A binder for this site on the SnoaL-like domain-containing protein from Penicillium must reconcile different chemistries. Greasy aromatic side chains lie among charged ones, and a glycine-rich loop offers mostly backbone.

Target sequence: MADAAMAAYDRTMALPAVLTPALDTREAIADALHRFMLGMDTNDAELFDSAFTEDVKWDLFGRQMNSLKEVHTECFDKTIIHLDTTHYVTSVRINVAESGTEASLSCLYNAKHYRLGTGIDPKAPWFWTGGTYYLDIVKVESEGLWKIKFYKMRKMWIEGDFEVMGHGPKKD

Starting nanobody: DVQLQASGGGSVQAGGSLRLSCVASQNVSSLVLVGWYRQVPGSQRERVALILFDLIDLAGSVEGRFTISRDNAKNSIYLQMNNLKPEDSAVYYCRAYSGEDYWGQGTQVTVSS

Backbone model:
């Protein structure tokens, strides 16, 4: 059972960014985070992009990216699409500003990483990391979505094989 | 495309120290994984020390003796090797990953007993 990885990918992409019926406010804010996570883990660029404003800022401990375009060139294209990952977020807390159109979100995360295509091999190398996310999120009325305008990750722990990133020892 | 230039190898007696340098053609702070490997003839390259994002991983055989660091101002990655042993003799290669893997040309370290 090859599990029809391409077909499963297509079925995962079937749910649109705008869900129906309309989500309650806190659910809609949390859904920005869910589109972010599922976009990464399913290599769904359209769903990933729906989670962010065009001018989103990412602060990844010592690395900053200042637009969605830069996020693609420096992160999505260089790392995310080359891995089999699942990201798990928990302990979600959401604070909605008095305007009703801005919110902040904090949560815990952990994510397991394998080289692309190896995740079902029980002997494949992996690394695992965890920490916290902080998000500033805004309501984009014209699109019917809440979108992340600022994302900060704080890595608290890592274990496993750093060589999962790339292909390991030199290849001529 | 990232180009890496390794230097700092040489000959030293056991117990001595060496500092390896690797200069990158782009800002080292933007590289996802950087580090050092070593290889003796007839063997595969082995991991020595890595920085993934800002987290450090050292091979057990060098823990307590080697230190890896990154200097963004000099666009460089360093390996400080203390208390060197004959088994540390190898060609040392620096590595960077940024969408693809990039390797330096290597620098020879020879530790005599």
């Amino acid at each position: 059972m090859a599990d029809a990885a391409m077909a499963a990918y297509d079925r995962t992409m079937a749910l649109p960014a705008v869900l129906t019926p309309a989500l309650d406010t806190r659910e809609a804010i949390a859904d920005a985070l869910h589109r972010f996570m599922l976009g990464m883990d399913t290599n769904d660029a359209e769903l990933f992009d729906s989670a962010f404003t065009e001018d989103v800022k990412w602060d990844l401990f010592g690395r900053q990216m200042n637009s969605l375009k830069e996020v693609h060139t420096e992160c999505f294209d260089k790392t995310i699409i080359h891995l089999d990952t699942t990201h798990y977020v928990t302990s979600v807390r959401i604070n909605v500003a008095e305007s009703g159109t801005e919110a902040s979100l904090s949560c815990l995360y952990n994510a397991k990483h394998y080289r692309l295509g190896t995740g079902i091999d029980p002997k494949a190398p992996w690394f695992w990391t965890g920490g916290t996310y902080y998000l500033d999120i805004v309501k984009v009325e014209s699109e019917g979505l809440w979108k992340i305008k600022f994302y900060k990750m704080r890595k608290m722990w890592i274990e496993g094989d750093f060589e999962v990133m790339g292909h390991g020892p030199k290849k001529d | 495309d990232v180009q890496l230039q390794a230097s700092g190898g040489g000959s030293v007696q056991a117990g001595g120290s060496l500092r390896l340098s690797c200069v990158a053609s782009q800002n080292v702070s933007s590289l996802v994984l950087v580090g050092w490997y070593r290889q003796v003839p007839g063997s595969q390259r082995e991991r020595v020390a890595l920085i993934l994002f800002d987290l450090i991983d050292l091979a057990g055989s060098v823990e307590g003796r080697f230190t890896i660091s990154r200097d963004n101002a000099k666009n460089s990655i360093y390996l400080q090797m203390n208390n060197l042993k004959p088994e540390d003799s190898a060609v040392y290669y620096c590595r960077a990953y940024s969408g693809e893997d990039y390797w330096g040309q290597g620098t020879q370290v020879t530790v005599s007993s």

All structures and binding effects described here came from computational prediction, not from experiment. Numbering is sequential along each chain, with no antibody scheme. Substituted residues belong to the binder, and their contact partners to the target. Each step modified the template, the best design up to that point.

## Step 1: Positions 54 and 57

In CDR2, Asp54 to Pro and Asp57 to Ser replaced residues resting on Phe61 and Phe162, respectively. Predicted binding was reduced, and the template stayed. Both contacts survived, but binder Phe53 left target Lys155. Lost charge or a proline-constrained backbone may have been responsible.

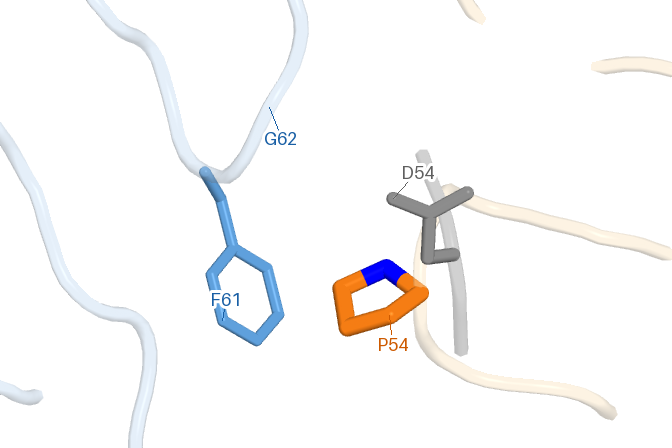
Asp54 to Pro near target Phe61 and Gly62, with the old side chain gray, the new one orange and target residues blue. Only one of the repeated predictions is pictured each time, with dashes for its possible hydrogen bonds; the text follows the consensus of the predictions, so the two can differ.

## Step 2: Positions 101 and 102

Asp101 to Glu and Tyr102 to Glu altered CDR3, where the aspartate hydrogen-bonded to the His167 backbone and the tyrosine had no lasting partner. The pair was predicted to strengthen binding and entered the template.

Glu101 grazed Pro169, Lys170 and Lys171, and Glu102 grazed Lys171, suggesting loose electrostatic attraction. The pose also shifted: binder Ser30 and Val32 engaged target Lys78, while binder Leu33, Phe53 and Asp54 lost earlier contacts.

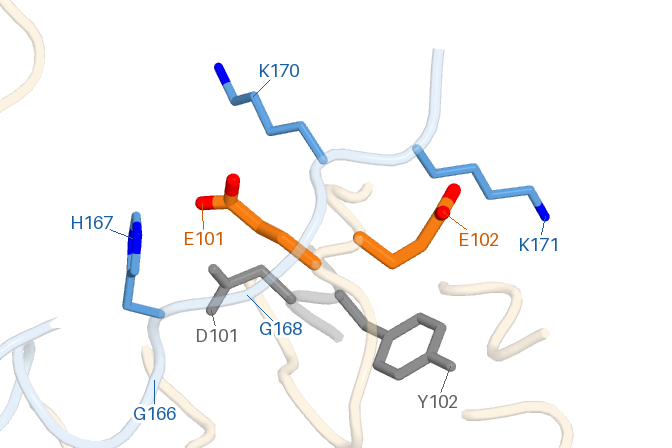
Asp101 to Glu and Tyr102 to Glu beside target Gly166 to Gly168, Lys170 and Lys171.

## Step 3: Positions 53 and 97

Phe53 to Ile changed a neighbor of Phe61. Tyr97 to Gln changed a residue that lay along Gly166 to Gly168 and hydrogen-bonded to the Lys78 backbone. Predicted affinity was far lower, and the variant was dropped. It could not be placed reliably, so the cause remained uncertain, though either ring may have supplied necessary surface.

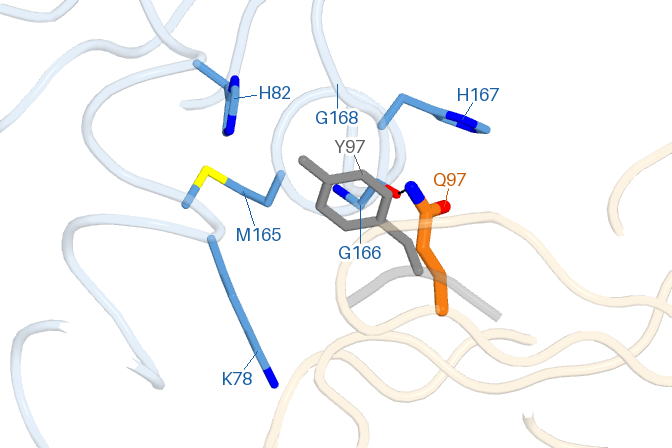
Tyr97 to Gln with target Lys78, His82 and Met165 to Gly168.

## Step 4: Positions 95 and 98

Arg95 to Ile and Ser98 to Ala affected a hydrogen bond to the Gly166 backbone and a contact with Lys78, respectively. Predicted binding fell, leaving the template in place. Ala98 still met Lys78, but Ile95 had no persistent partner. A short hydrocarbon side chain cannot donate arginine's hydrogen bond, which plausibly contributed.

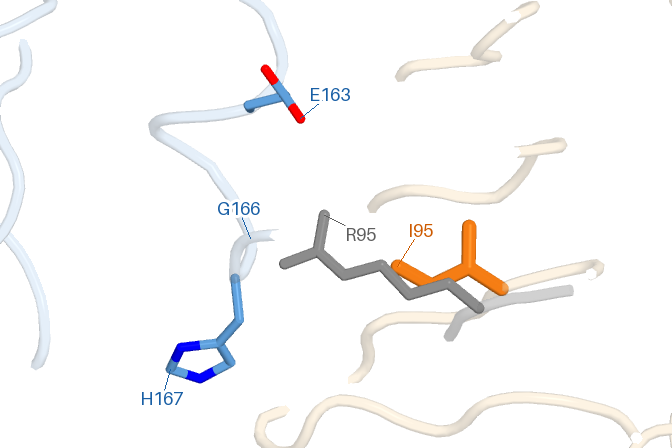
Arg95 to Ile near target Glu163, Gly166 and His167.

## Step 5: Positions 53 and 100

Phe53 to Tyr added a hydroxyl to the ring against Phe61, and Glu100 to Gly removed a side chain skimming Pro169 and Lys171. Predicted binding was essentially unchanged, and neither was adopted. Tyr53 lay against Arg63 instead, and Gly100 stayed peripheral. Binder Ser98 gained a hydrogen bond while Ser29 lost one, so effects may have offset each other.

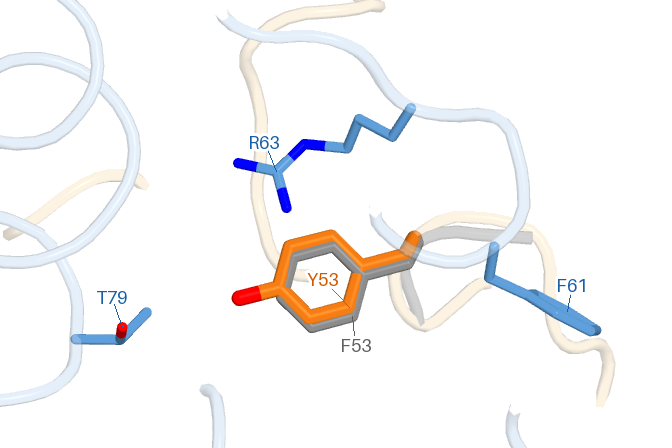
Phe53 to Tyr among target Phe61, Arg63 and Thr79.

## Step 6: Positions 50 and 98

Leu50 to Ile and Ser98 to Ile involved residues touching Phe162 and Lys78, respectively. Together they were predicted to weaken binding and were discarded. Ile50 retained Phe162, but Ile98 only brushed Lys78, which also lost binder Ser30 and Val32. A branched hydrophobe may have suited this lysine's surroundings poorly.

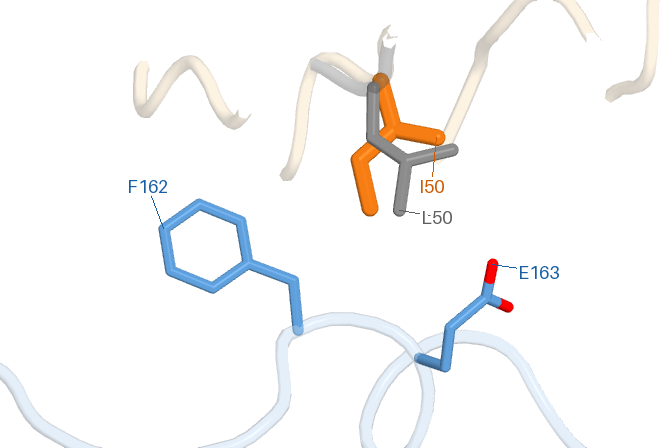
Leu50 to Ile beside target Phe162 and Glu163.

## Step 7: Positions 29 and 50

Ser29 to Val changed a CDR1 residue whose backbone hydrogen-bonded to Arg63, while Leu50 to Tyr enlarged the residue against Phe162. Predicted binding was greatly reduced, and the template stood. No dependable binding geometry emerged, so crowding by the tyrosine was only a conjecture.

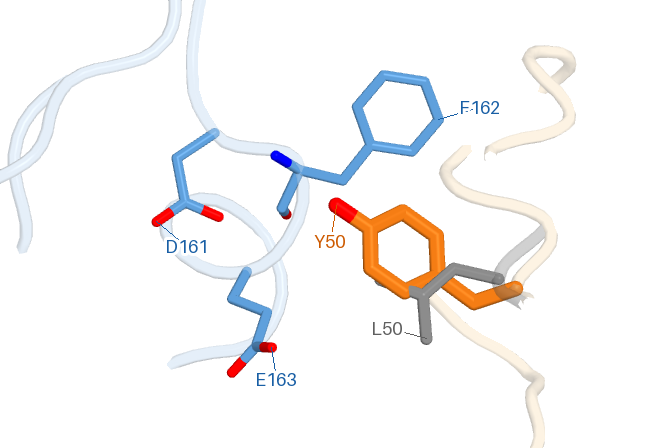
Leu50 to Tyr, overlaid on the template's pose, near target Asp161, Phe162 and Glu163.

## Step 8: Positions 33 and 99

Leu33 to Ala shortened a side chain against Gly166. Gly99 to Phe added a ring where glycine had lightly met Lys78, His82 and Pro169. Predicted affinity was lower, and both were set aside.

The binder sat differently, with Ala33 on Phe162 and Phe99 against Leu60, Arg63, Met65 and Cys75, its backbone bonded to Thr79. These new contacts apparently did not repay the loss of the earlier arrangement.

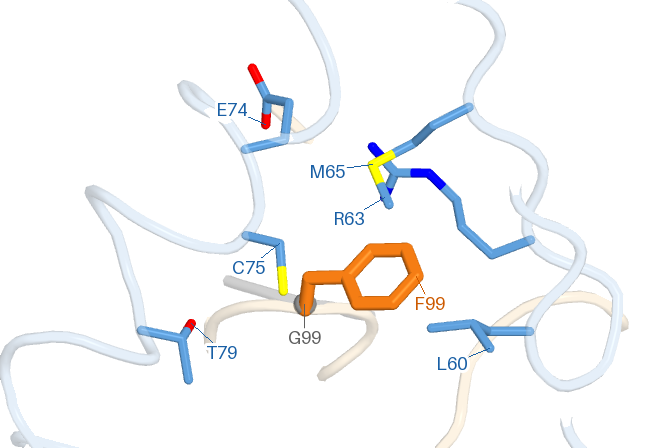
Gly99 to Phe, with the old binder overlaid on the new pose, near target Leu60, Arg63, Met65, Cys75 and Thr79.

## Step 9: Positions 31 and 53

Leu31 to Phe, at a position without regular target contact, accompanied Phe53 to Tyr, beside Phe61. Predicted binding improved, and both were carried forward.

Tyr53 again met Arg63, whose guanidinium group can pair favorably with a phenol ring, while Phe31 stayed off the target. Because Tyr53 had brought no net gain alongside Gly100, Phe31 may have helped indirectly, but the contacts did not explain the difference.

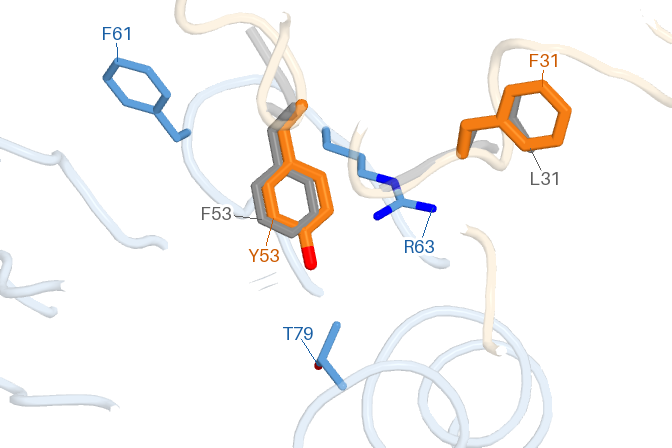
Phe53 to Tyr and Leu31 to Phe, with target Phe61, Arg63 and Thr79.

## Step 10: Positions 95 and 99

Arg95 to Lys altered the hydrogen-bond donor to Gly166, and Gly99 to Tyr filled a position loosely bordering Lys78, His82, Gly168 and Pro169. This combination was predicted to weaken binding and was not kept.

Lys95 merely skirted Gly166 and His167, suggesting that charge alone could not replace arginine's geometry. Tyr99 reached Asp77, Lys78 and the Thr73 backbone, but perhaps at a cost in loop flexibility.

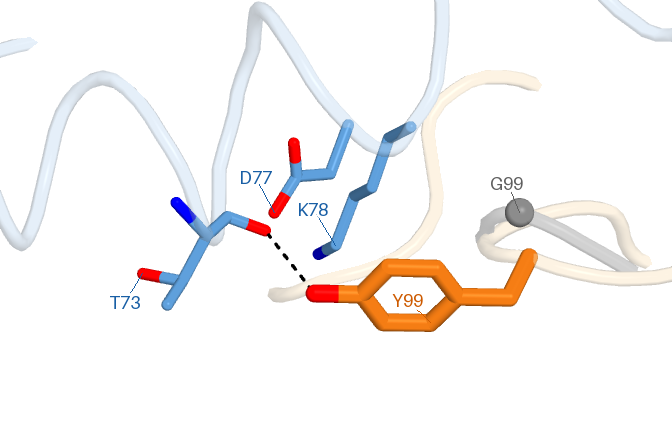
Gly99 to Tyr against target Thr73, Asp77 and Lys78.

## Step 11: Positions 55 and 98

Leu55 to Met changed a residue nestled among Phe61, Lys155, Ile158 and Phe162, and Ser98 to Asp changed one against Lys78. Predicted affinity was higher, making this the template.

Met55 kept those partners and added Phe127, probably because its unbranched chain reached farther. Asp98 touched Lys78 only lightly, though their opposite charges may have helped.

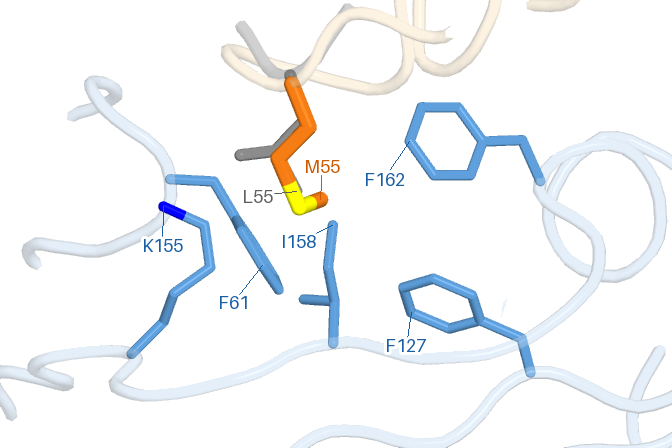
Leu55 to Met among target Phe61, Phe127, Lys155, Ile158 and Phe162.

## Step 12: Positions 55 and 102

Met55 to Leu reversed the substitution in that largely hydrophobic cluster, and Glu102 to Tyr restored the original residue where glutamate had grazed Lys171. Predicted binding was reduced, so the template was retained. Leu55 fell short of Phe127, and Tyr102 found no stable partner. This fitted the earlier interpretations without separating them.

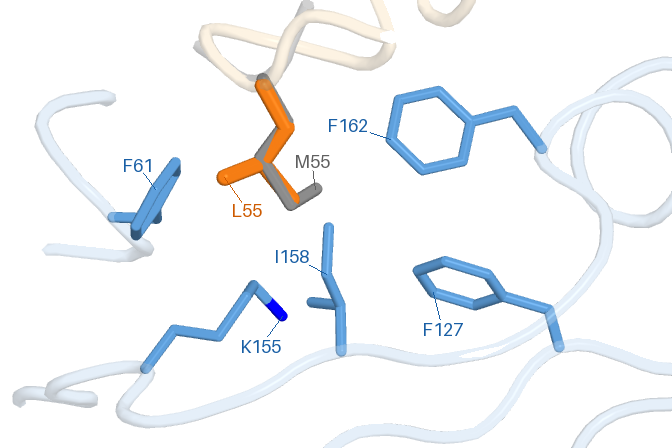
Met55 to Leu among target Phe61, Phe127, Lys155, Ile158 and Phe162.

## Step 13: Positions 53 and 100

Tyr53 to Leu removed the ring touching Phe61 and Arg63, while Glu100 to Arg reversed a charge near Pro169 and Lys171. Predicted affinity dropped sharply, and neither was retained.

Leu53 held only Arg63, and Arg100 approached Lys170 and Lys171, where repulsion was plausible. Binder Arg47 also lost its salt bridge to target Glu163.

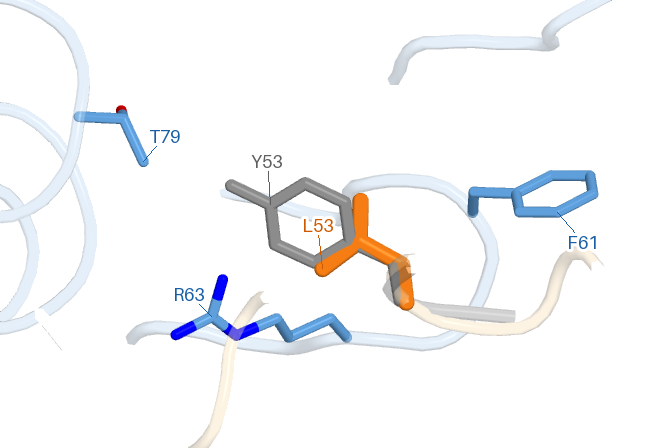
Tyr53 to Leu near target Phe61, Arg63 and Thr79.

## Step 14: Positions 30 and 53

Ser30 to Val changed a residue whose backbone hydrogen-bonded to Lys78, and Tyr53 to Ser shrank the contact with Phe61 and Arg63. The pair was predicted to weaken binding greatly and was abandoned.

Val30 met Arg63 instead, Ser53 scarcely reached Phe61, and binder Arg47 lost its bridges to target Asp161 and Glu163. Without the ring, the binder may have been poorly braced.

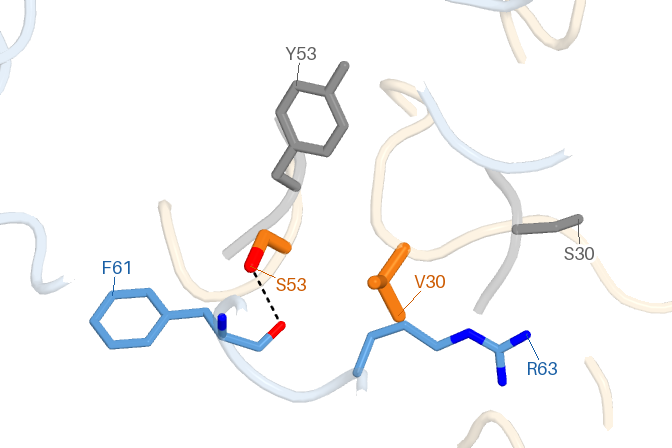
Ser30 to Val and Tyr53 to Ser, with the old binder overlaid on the new pose, near target Phe61 and Arg63.

## Step 15: Positions 54 and 57

Asp54 to Glu lengthened a residue that touched Phe61 and formed a salt bridge with Lys155. Asp57 to Pro replaced a neighbor of Phe162. Predicted binding was much reduced, and the template remained.

Glu54 lost the bridge, Pro57 disengaged, and binder Met55 left target Ile158 and Phe162. Either the longer acid or the rigid proline could have displaced CDR2.

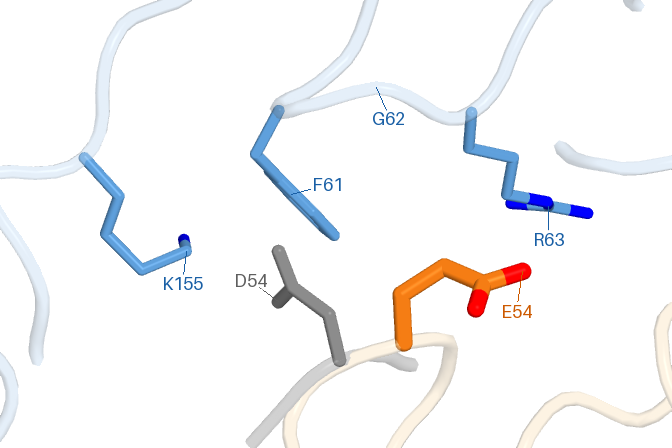
Asp54 to Glu near target Phe61, Gly62, Arg63 and Lys155.

## The resulting design

The best design came from step 11 and carried Leu31 to Phe, Phe53 to Tyr, Leu55 to Met, Ser98 to Asp, Asp101 to Glu and Tyr102 to Glu. Its predicted affinity was far higher than the starting nanobody's, and its interface was modelled with confidence.

Final sequence: DVQLQASGGGSVQAGGSLRLSCVASQNVSSFVLVGWYRQVPGSQRERVALILYDMIDLAGSVEGRFTISRDNAKNSIYLQMNNLKPEDSAVYYCRAYDGEEEWGQGTQVTVSS

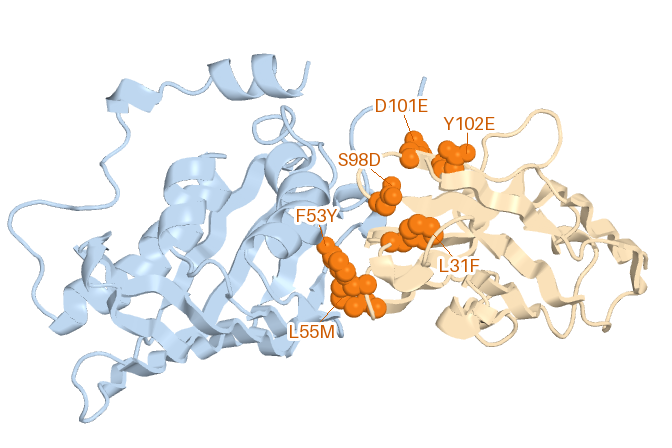
The final complex, with the target pale blue, the binder pale orange and side chains that differ from the start as orange spheres.

## What the predictions favored

Because substitutions came in pairs, individual preferences remained inferences. The predictions favored a hydrophobic CDR2, with binder Leu50, Leu52 and Met55 covering target Phe162, the latter pair also reaching Phe127. They favored an aromatic residue at binder position 53 beside target Phe61 and Arg63, flanked by aspartates at binder positions 54 and 57.

Along the target's glycine-rich loop, binder Arg95 and Tyr97 supplied hydrogen bonds to backbone. Binder Tyr37 and Arg47 served target Glu163, and binder Ser30 and Val32 held target Lys78. Acidic CDR3 residues appeared to suit the nearby target lysines.

On the binder, the predictions argued against nonaromatic residues at 53 or 97, proline at 54 or 57, rings at 99, hydrophobes at 98, arginine at 100, and replacing Leu50 or Arg95.